Researcher: The target is an anti-sigma factor antagonist from Tissierellia, possibly a single domain of it: MDVIKKDGIFYLSGEFDIFHAGNVESKIMEDYDKKSDLILDFSGVTFMDSTGLGILISMLKELEEDGNTILVKNATKRIKKVFEITELDKVFGIND

The starting design is an 85-residue minibinder: SRIKFFKYFFKFFKKIKKKLEKKIKKIKNKKKKKHLEKFVKKLKNIADAMNKKFLKNVDKVDDEDYIIYKAGLIVLANFLKKMLN

Modelled complex:
């Protein structure tokens, strides 16, 4: 899974699962500006499992200590369904 | 059965949540304690919302959606368990 930062947005691509999520959290948190919300672009994310959800919740806990949140943008219909079924869509601003 | 998993999950989740709340009460840093209490409450509210949705639709949810639902509940429980350690 690839992570690219451009203009303050982190673009994720590939499968966000136990096999491919490797160092995604550390890659993001190393470059994240702690003074703003973390913006993740999911346009390239093709699949997500419980590992991916767990990583998002882990980062959310850390960001909320500083009063920030995570916003997930451009998720596909399939990935939006994962957030909606798990009641995480409002938490990550899926439909905002 | 799907209901059997649900009953087992929420008994397990409740047990972990209680243990974690005990651990959080011992935290001396008031800001850290307050944040952790709020975050545990957020995770509980998400699990409760999933539970309410599931109970309304237990026989109507296809197998693919049920797998996603289980994964979400398991993620929340595992995260709380991780916070205990």
């Amino acid at each position: 899974m690839d992570v690219i930062k451009k203009d303050g947005i982190f673009y994720l691509s590939g499968e966000f699962d136990i096999f491919h999520a490797g160092n995604v959290e550390s890659k993001i948190m190393e470059d994240y500006d702690k003074k703003s919300d973390l913006i993740l672009d999911f346009s390239g994310v093709t699949f997500m499992d419980s590992t991916g959800l767990g990583i998002l919740i882990s980062m959310l806990k850390e960001l909320e200590e500083d009063g920030n949140t995570i916003l997930v943008k451009n998720a596909t219909k399939r990935i939006k369904k994962v957030f909606e079924i798990t009641e995480l869509d409002k938490v990550f601003g899926i439909n905002d | 059965s799907r209901i059997k998993f649900f009953k087992y999950f929420f008994k397990f989740f409740k047990k972990i949540k209680k243990k974690l709340e005990k651990k959080i009460k011992k935290i001396k840093n008031k800001k850290k304690k307050k944040h952790l209490e709020k975050f545990v409450k957020k995770l509980k509210n998400i699990a409760d919302a999933m539970n309410k949705k599931f109970l309304k639709n237990v026989d109507k949810v296809d197998d693919e959606d049920y797998i996603i639902y289980k994964a979400g509940l398991i993620v929340l429980a595992n995260f709380l368990k991780k916070m205990l350690n």

How does it sit on the target?

Modeller: All structures and outcomes here are computed predictions, not measurements. The binder docks through its second and third helices. From helix 2, His35 hydrogen-bonds to the backbone of target Lys61, Phe39 lies against target Ile57, Leu60, Lys61 and Glu64, and Lys42 pairs with that glutamate. Further along, binder Ile46, Ala49, Met50 and Lys53 cover the target's stretch from Glu84 to Val91. From helix 3, Asp65, Ile68 and Tyr69 gather around target Ile85, while Val75, Phe79 and Met83 follow the target helix from Ser50 to Lys61.

Researcher: The first step is K53P + F79N. What happens?

Modeller: The variant is a much poorer predicted binder, with no reliable docking. Binder Lys53 had a salt bridge to target Glu87 and a hydrogen bond to the backbone of Glu84, while Phe79 covered target Ile57, Ser58 and Lys61. Proline disrupts helices and asparagine offers little hydrophobic surface, so either could be responsible. The start remains the working design.

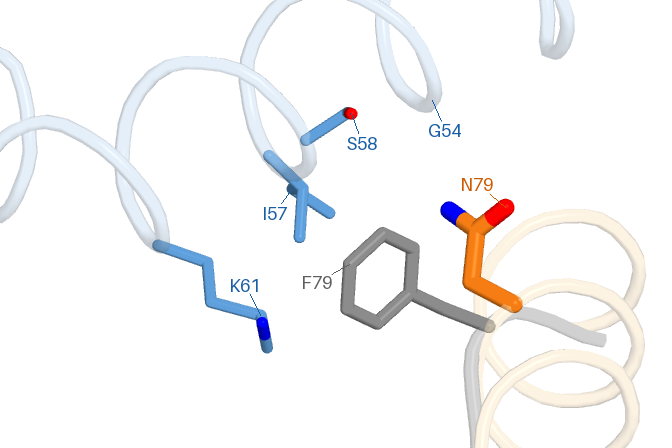
F79N near target Gly54, Ile57, Ser58 and Lys61, with the variant overlaid on the earlier pose; old side chains are gray, new ones orange and target residues blue. Throughout, dashed lines are the polar contacts of just the one model drawn; only those that persist from model to model count as bonds in the text.

Researcher: What about K53H on its own?

Modeller: That too is a far poorer predicted binder. Histidine only grazes target Glu87, and both the salt bridge and the backbone hydrogen bond disappear. The site seems to need lysine's reach and positive charge.

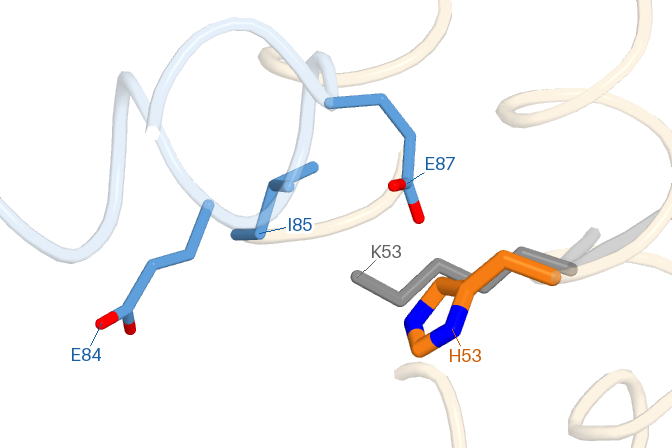
K53H with target Glu84, Ile85 and Glu87.

Researcher: And H35V + I68P?

Modeller: It makes a much poorer predicted binder, without a dependable pose. Valine cannot reproduce the hydrogen bond from binder His35 to the target's Lys61 backbone. Proline enters helix 3 where Ile68 rested on target Val82 and Ile85, and may distort it. Their effects cannot be separated.

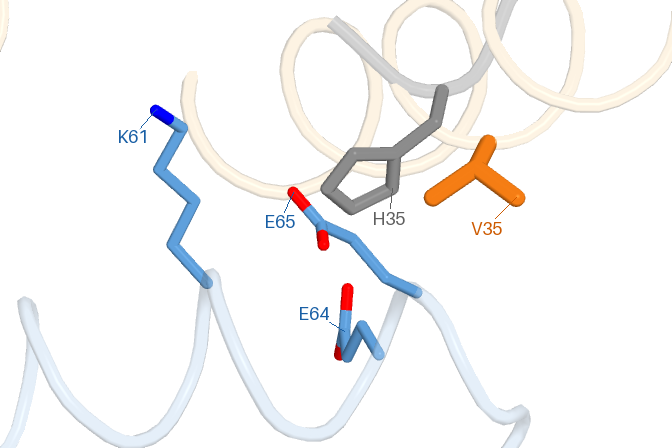
H35V with target Lys61, Glu64 and Glu65.

Researcher: How does L36N fare?

Modeller: It is a better predicted binder and becomes the working design. In helix 2, leucine hardly reached target Lys61, whereas asparagine hydrogen-bonds to it. A polar partner probably suits this charged residue better than a loosely placed hydrocarbon.

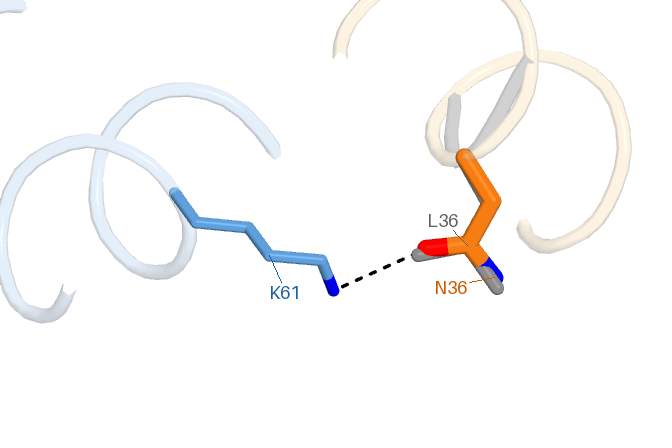
L36N beside target Lys61.

Researcher: What does F39W do in that background?

Modeller: The result is a much poorer predicted binder. Tryptophan keeps phenylalanine's contacts with target Ile57, Leu60 and Lys61, and even hydrogen-bonds to Glu64. However, binder Ile46 loses target Val91. The larger ring may shift helix 2, at a cost the new bond does not repay.

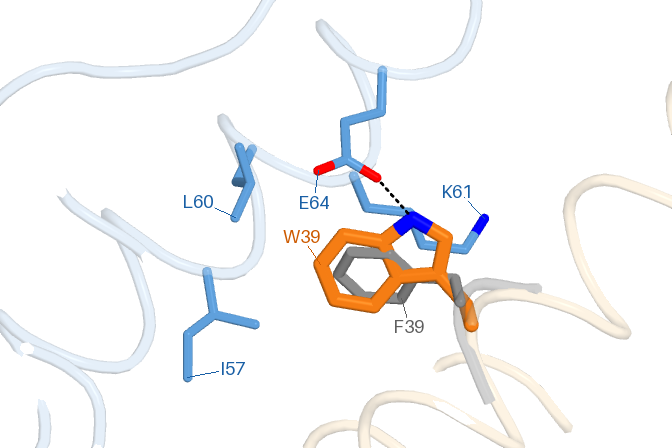
F39W among target Ile57, Leu60, Lys61 and Glu64.

Researcher: And I68F, in helix 3?

Modeller: It is a far poorer predicted binder. Both side chains touch target Val82 and Ile85, so the contacts do not explain the drop. Possibly the rigid ring fits that surface less well than isoleucine.

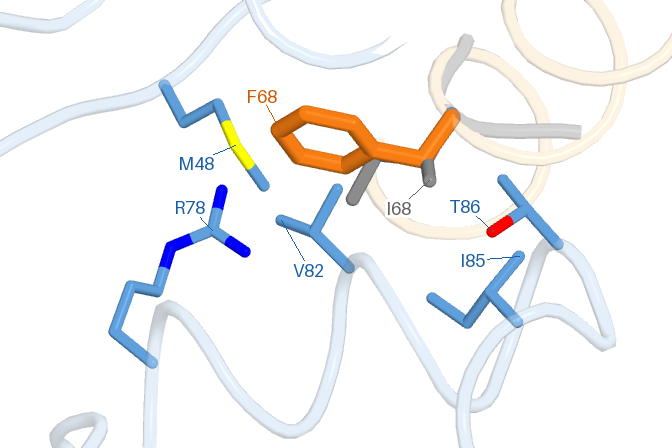
I68F with target Met48, Arg78, Val82, Ile85 and Thr86.

Researcher: What comes of F39A?

Modeller: A much poorer predicted binder, with no trustworthy placement. A methyl group cannot span target Ile57, Leu60 and Lys61 as the ring did. Taken with tryptophan, this suggests the site needs filling by something close to phenylalanine in size.

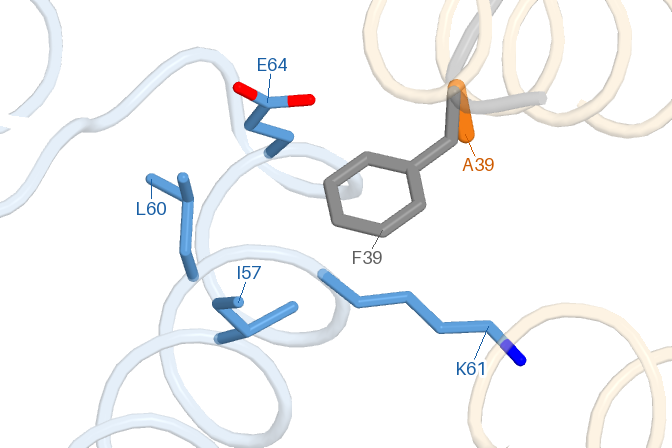
F39A with target Ile57, Leu60, Lys61 and Glu64.

Researcher: The next step is A71G.

Modeller: This gives a better predicted binder, and it joins L36N in the working design. Position 71, in helix 3, only brushes target Ser50 before and after. Elsewhere, binder Leu43 now meets target Ile57, and Lys53 settles against target Ile85 and Glu87. Glycine usually destabilizes helices, but removing the methyl here may let the binder seat more closely.

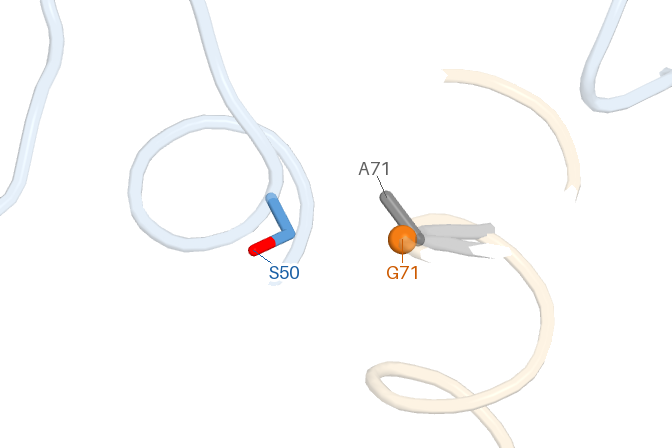
A71G near target Ser50.

Researcher: What about F12R, in helix 1?

Modeller: It is an about equally good predicted binder, so Phe12 stays. Neither residue makes lasting contact with the target. Binder Leu43 loses target Ile57 and Lys53 loses its packing on target Ile85, which suggests those contacts alone do not explain the previous gain.

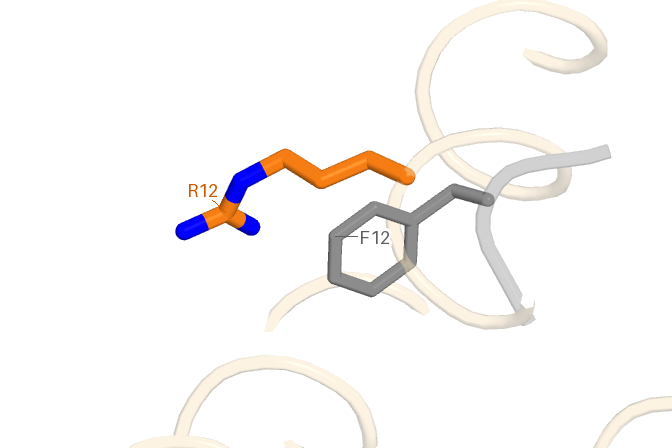
F12R, with no target residue near enough to draw.

Researcher: How about F39E + K53E?

Modeller: The pair makes a far poorer predicted binder that finds no convincing pose. One glutamate replaces the ring over the target's hydrophobic patch, near Glu64. The other reverses the charge facing target Glu87 and gives up lysine's hydrogen bonds to the Glu84 and Ile85 backbone. Repulsion is plausible at both sites.

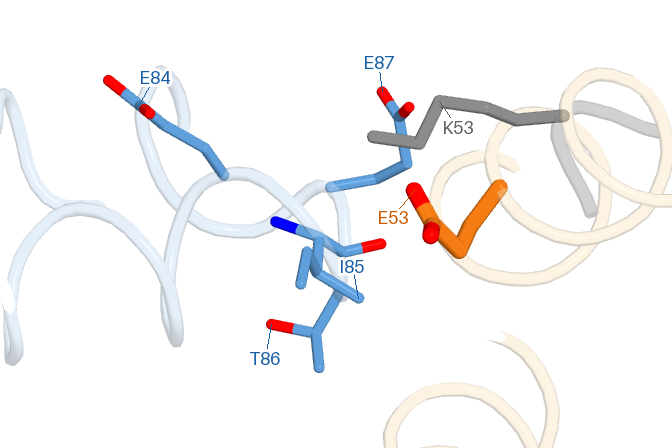
K53E near target Glu84, Ile85, Thr86 and Glu87, with the variant overlaid on the earlier pose.

Researcher: And M50F?

Modeller: Again, a much poorer predicted binder. Methionine in helix 2 rested on target Thr86, and phenylalanine reaches Glu87 as well. But binder Ile46 loses Glu87, Leu43 loses target Ile57, and Lys53 stops packing on target Ile85. A stiff ring may displace neighbours that flexible methionine accommodates.

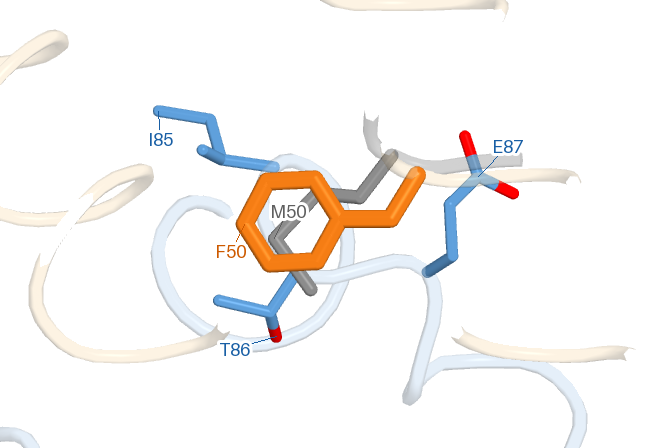
M50F with target Ile85, Thr86 and Glu87.

Researcher: What does D62T + V75A give?

Modeller: A better predicted binder, so both edits enter the working design. Binder position 62 lies in a loop and has no stable target contact either way. Alanine at 75 keeps valine's contacts with target Ser50 and Leu53, and neighbouring Ile74 now reaches Ser50. A smaller side chain may let helix 3 approach more closely, though neither edit is isolated.

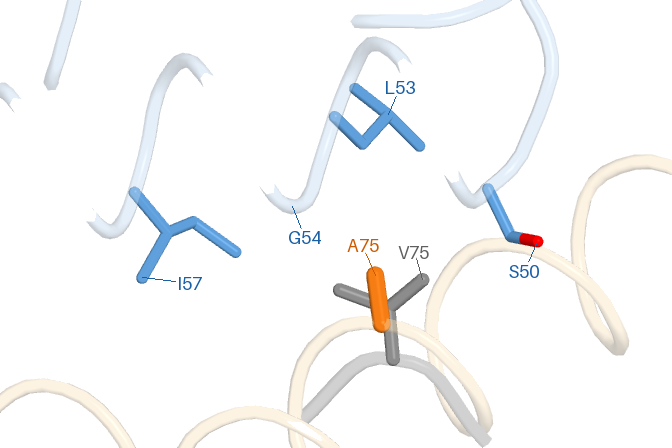
V75A with target Ser50, Leu53, Gly54 and Ile57.

Researcher: And D65E?

Modeller: It is neither a clearly better nor a poorer predicted binder, and Asp65 stays. Glutamate preserves the salt bridge to target Lys81 and the contact with Ile85, adding some packing on Lys81. Either acid's length appears acceptable.

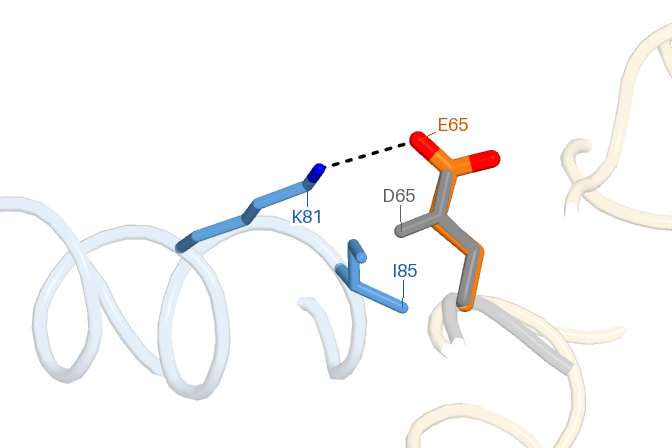
D65E with target Lys81 and Ile85.

Researcher: How does M50I + G72N turn out?

Modeller: It is a much poorer predicted binder. Isoleucine still touches target Thr86. In helix 3, asparagine presses on target Leu53 and Thr86, which glycine scarcely reached. Meanwhile binder Ile46 loses target Glu87, and Ile74 loses target Ser50. Asparagine may hold the surfaces apart, or branched isoleucine may fit badly.

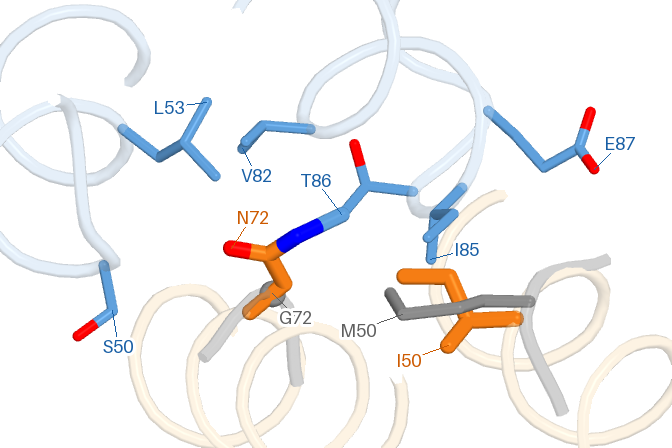
G72N and M50I with target Ser50, Leu53, Val82, Ile85, Thr86 and Glu87.

Researcher: What about F39D + A75S?

Modeller: This is a far poorer predicted binder, and its docking is unreliable. Aspartate replaces binder Phe39 with a short, charged group, while serine puts a hydroxyl where alanine met target Ser50 and Leu53. Since F39A alone loses the pose, the missing ring could suffice, leaving serine's effect unknown.

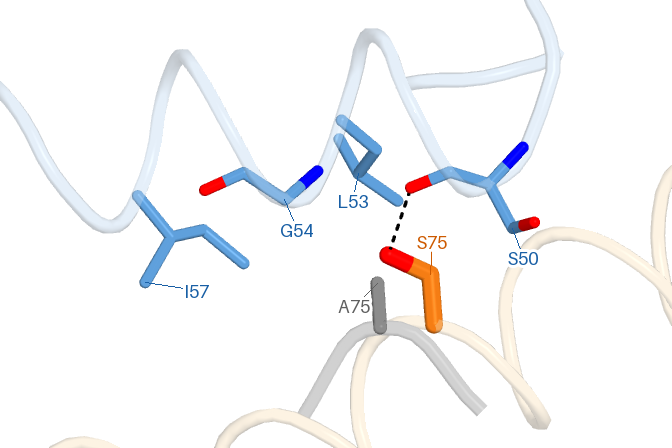
A75S with target Ser50, Leu53, Gly54 and Ile57.

Researcher: And Y69S + A75L?

Modeller: These also yield a much poorer predicted binder, with no settled pose. Serine removes the binder ring that lay on target Ile85, and leucine adds bulk opposite target Ser50 and Leu53. Crowding would be consistent with the V75A step, but the loss of tyrosine could matter as much.

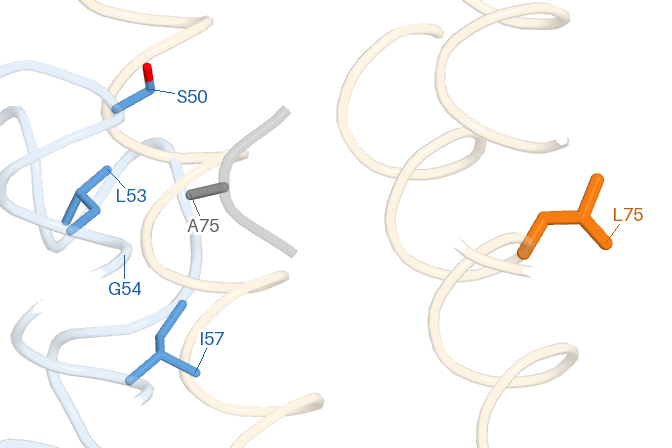
A75L near target Ser50, Leu53, Gly54 and Ile57, with the variant overlaid on the earlier pose.

Researcher: Which design is best overall?

Modeller: The one carrying L36N + D62T + A71G + V75A. It is a far better predicted binder than the start, with a confidently modelled interface.

Its sequence is: SRIKFFKYFFKFFKKIKKKLEKKIKKIKNKKKKKHNEKFVKKLKNIADAMNKKFLKNVDKVTDEDYIIYKGGLIALANFLKKMLN

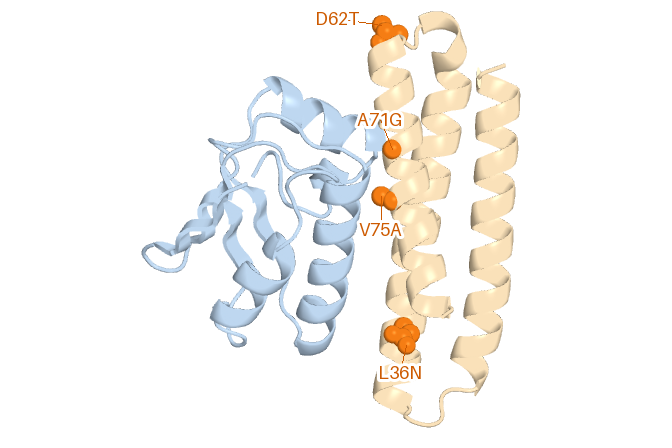
The final complex, with the target pale blue, the binder pale orange and side chains that differ from the start as orange spheres.

Researcher: So what does this target want from a binder?

Modeller: The predictions favor keeping two anchors on binder helix 2: Phe39 over target Ile57 and Leu60, and positively charged Lys53 at target Glu87 and the Glu84 backbone. They also favor a hydrogen-bonding asparagine at 36 for target Lys61, flexible methionine at 50 against Thr86, and isoleucine at 68 against Val82 and Ile85. Either acid at 65 serves target Lys81.

Where helix 3 passes target Ser50 and Leu53, they lean toward small residues: glycine at 71 and, less certainly, glycine at 72 and alanine at 75. Binder His35, Tyr69 and Phe79 contact the target throughout the successive working designs, but change only in paired edits, so their individual worth is unknown.

The predictions argue against larger rings at 39, 50 and 68, against shrinking Phe39 or replacing Lys53, and probably against prolines in the contact helices or acids facing the target's glutamates. An added contact is no guarantee of improvement, especially when neighbouring residues lose theirs.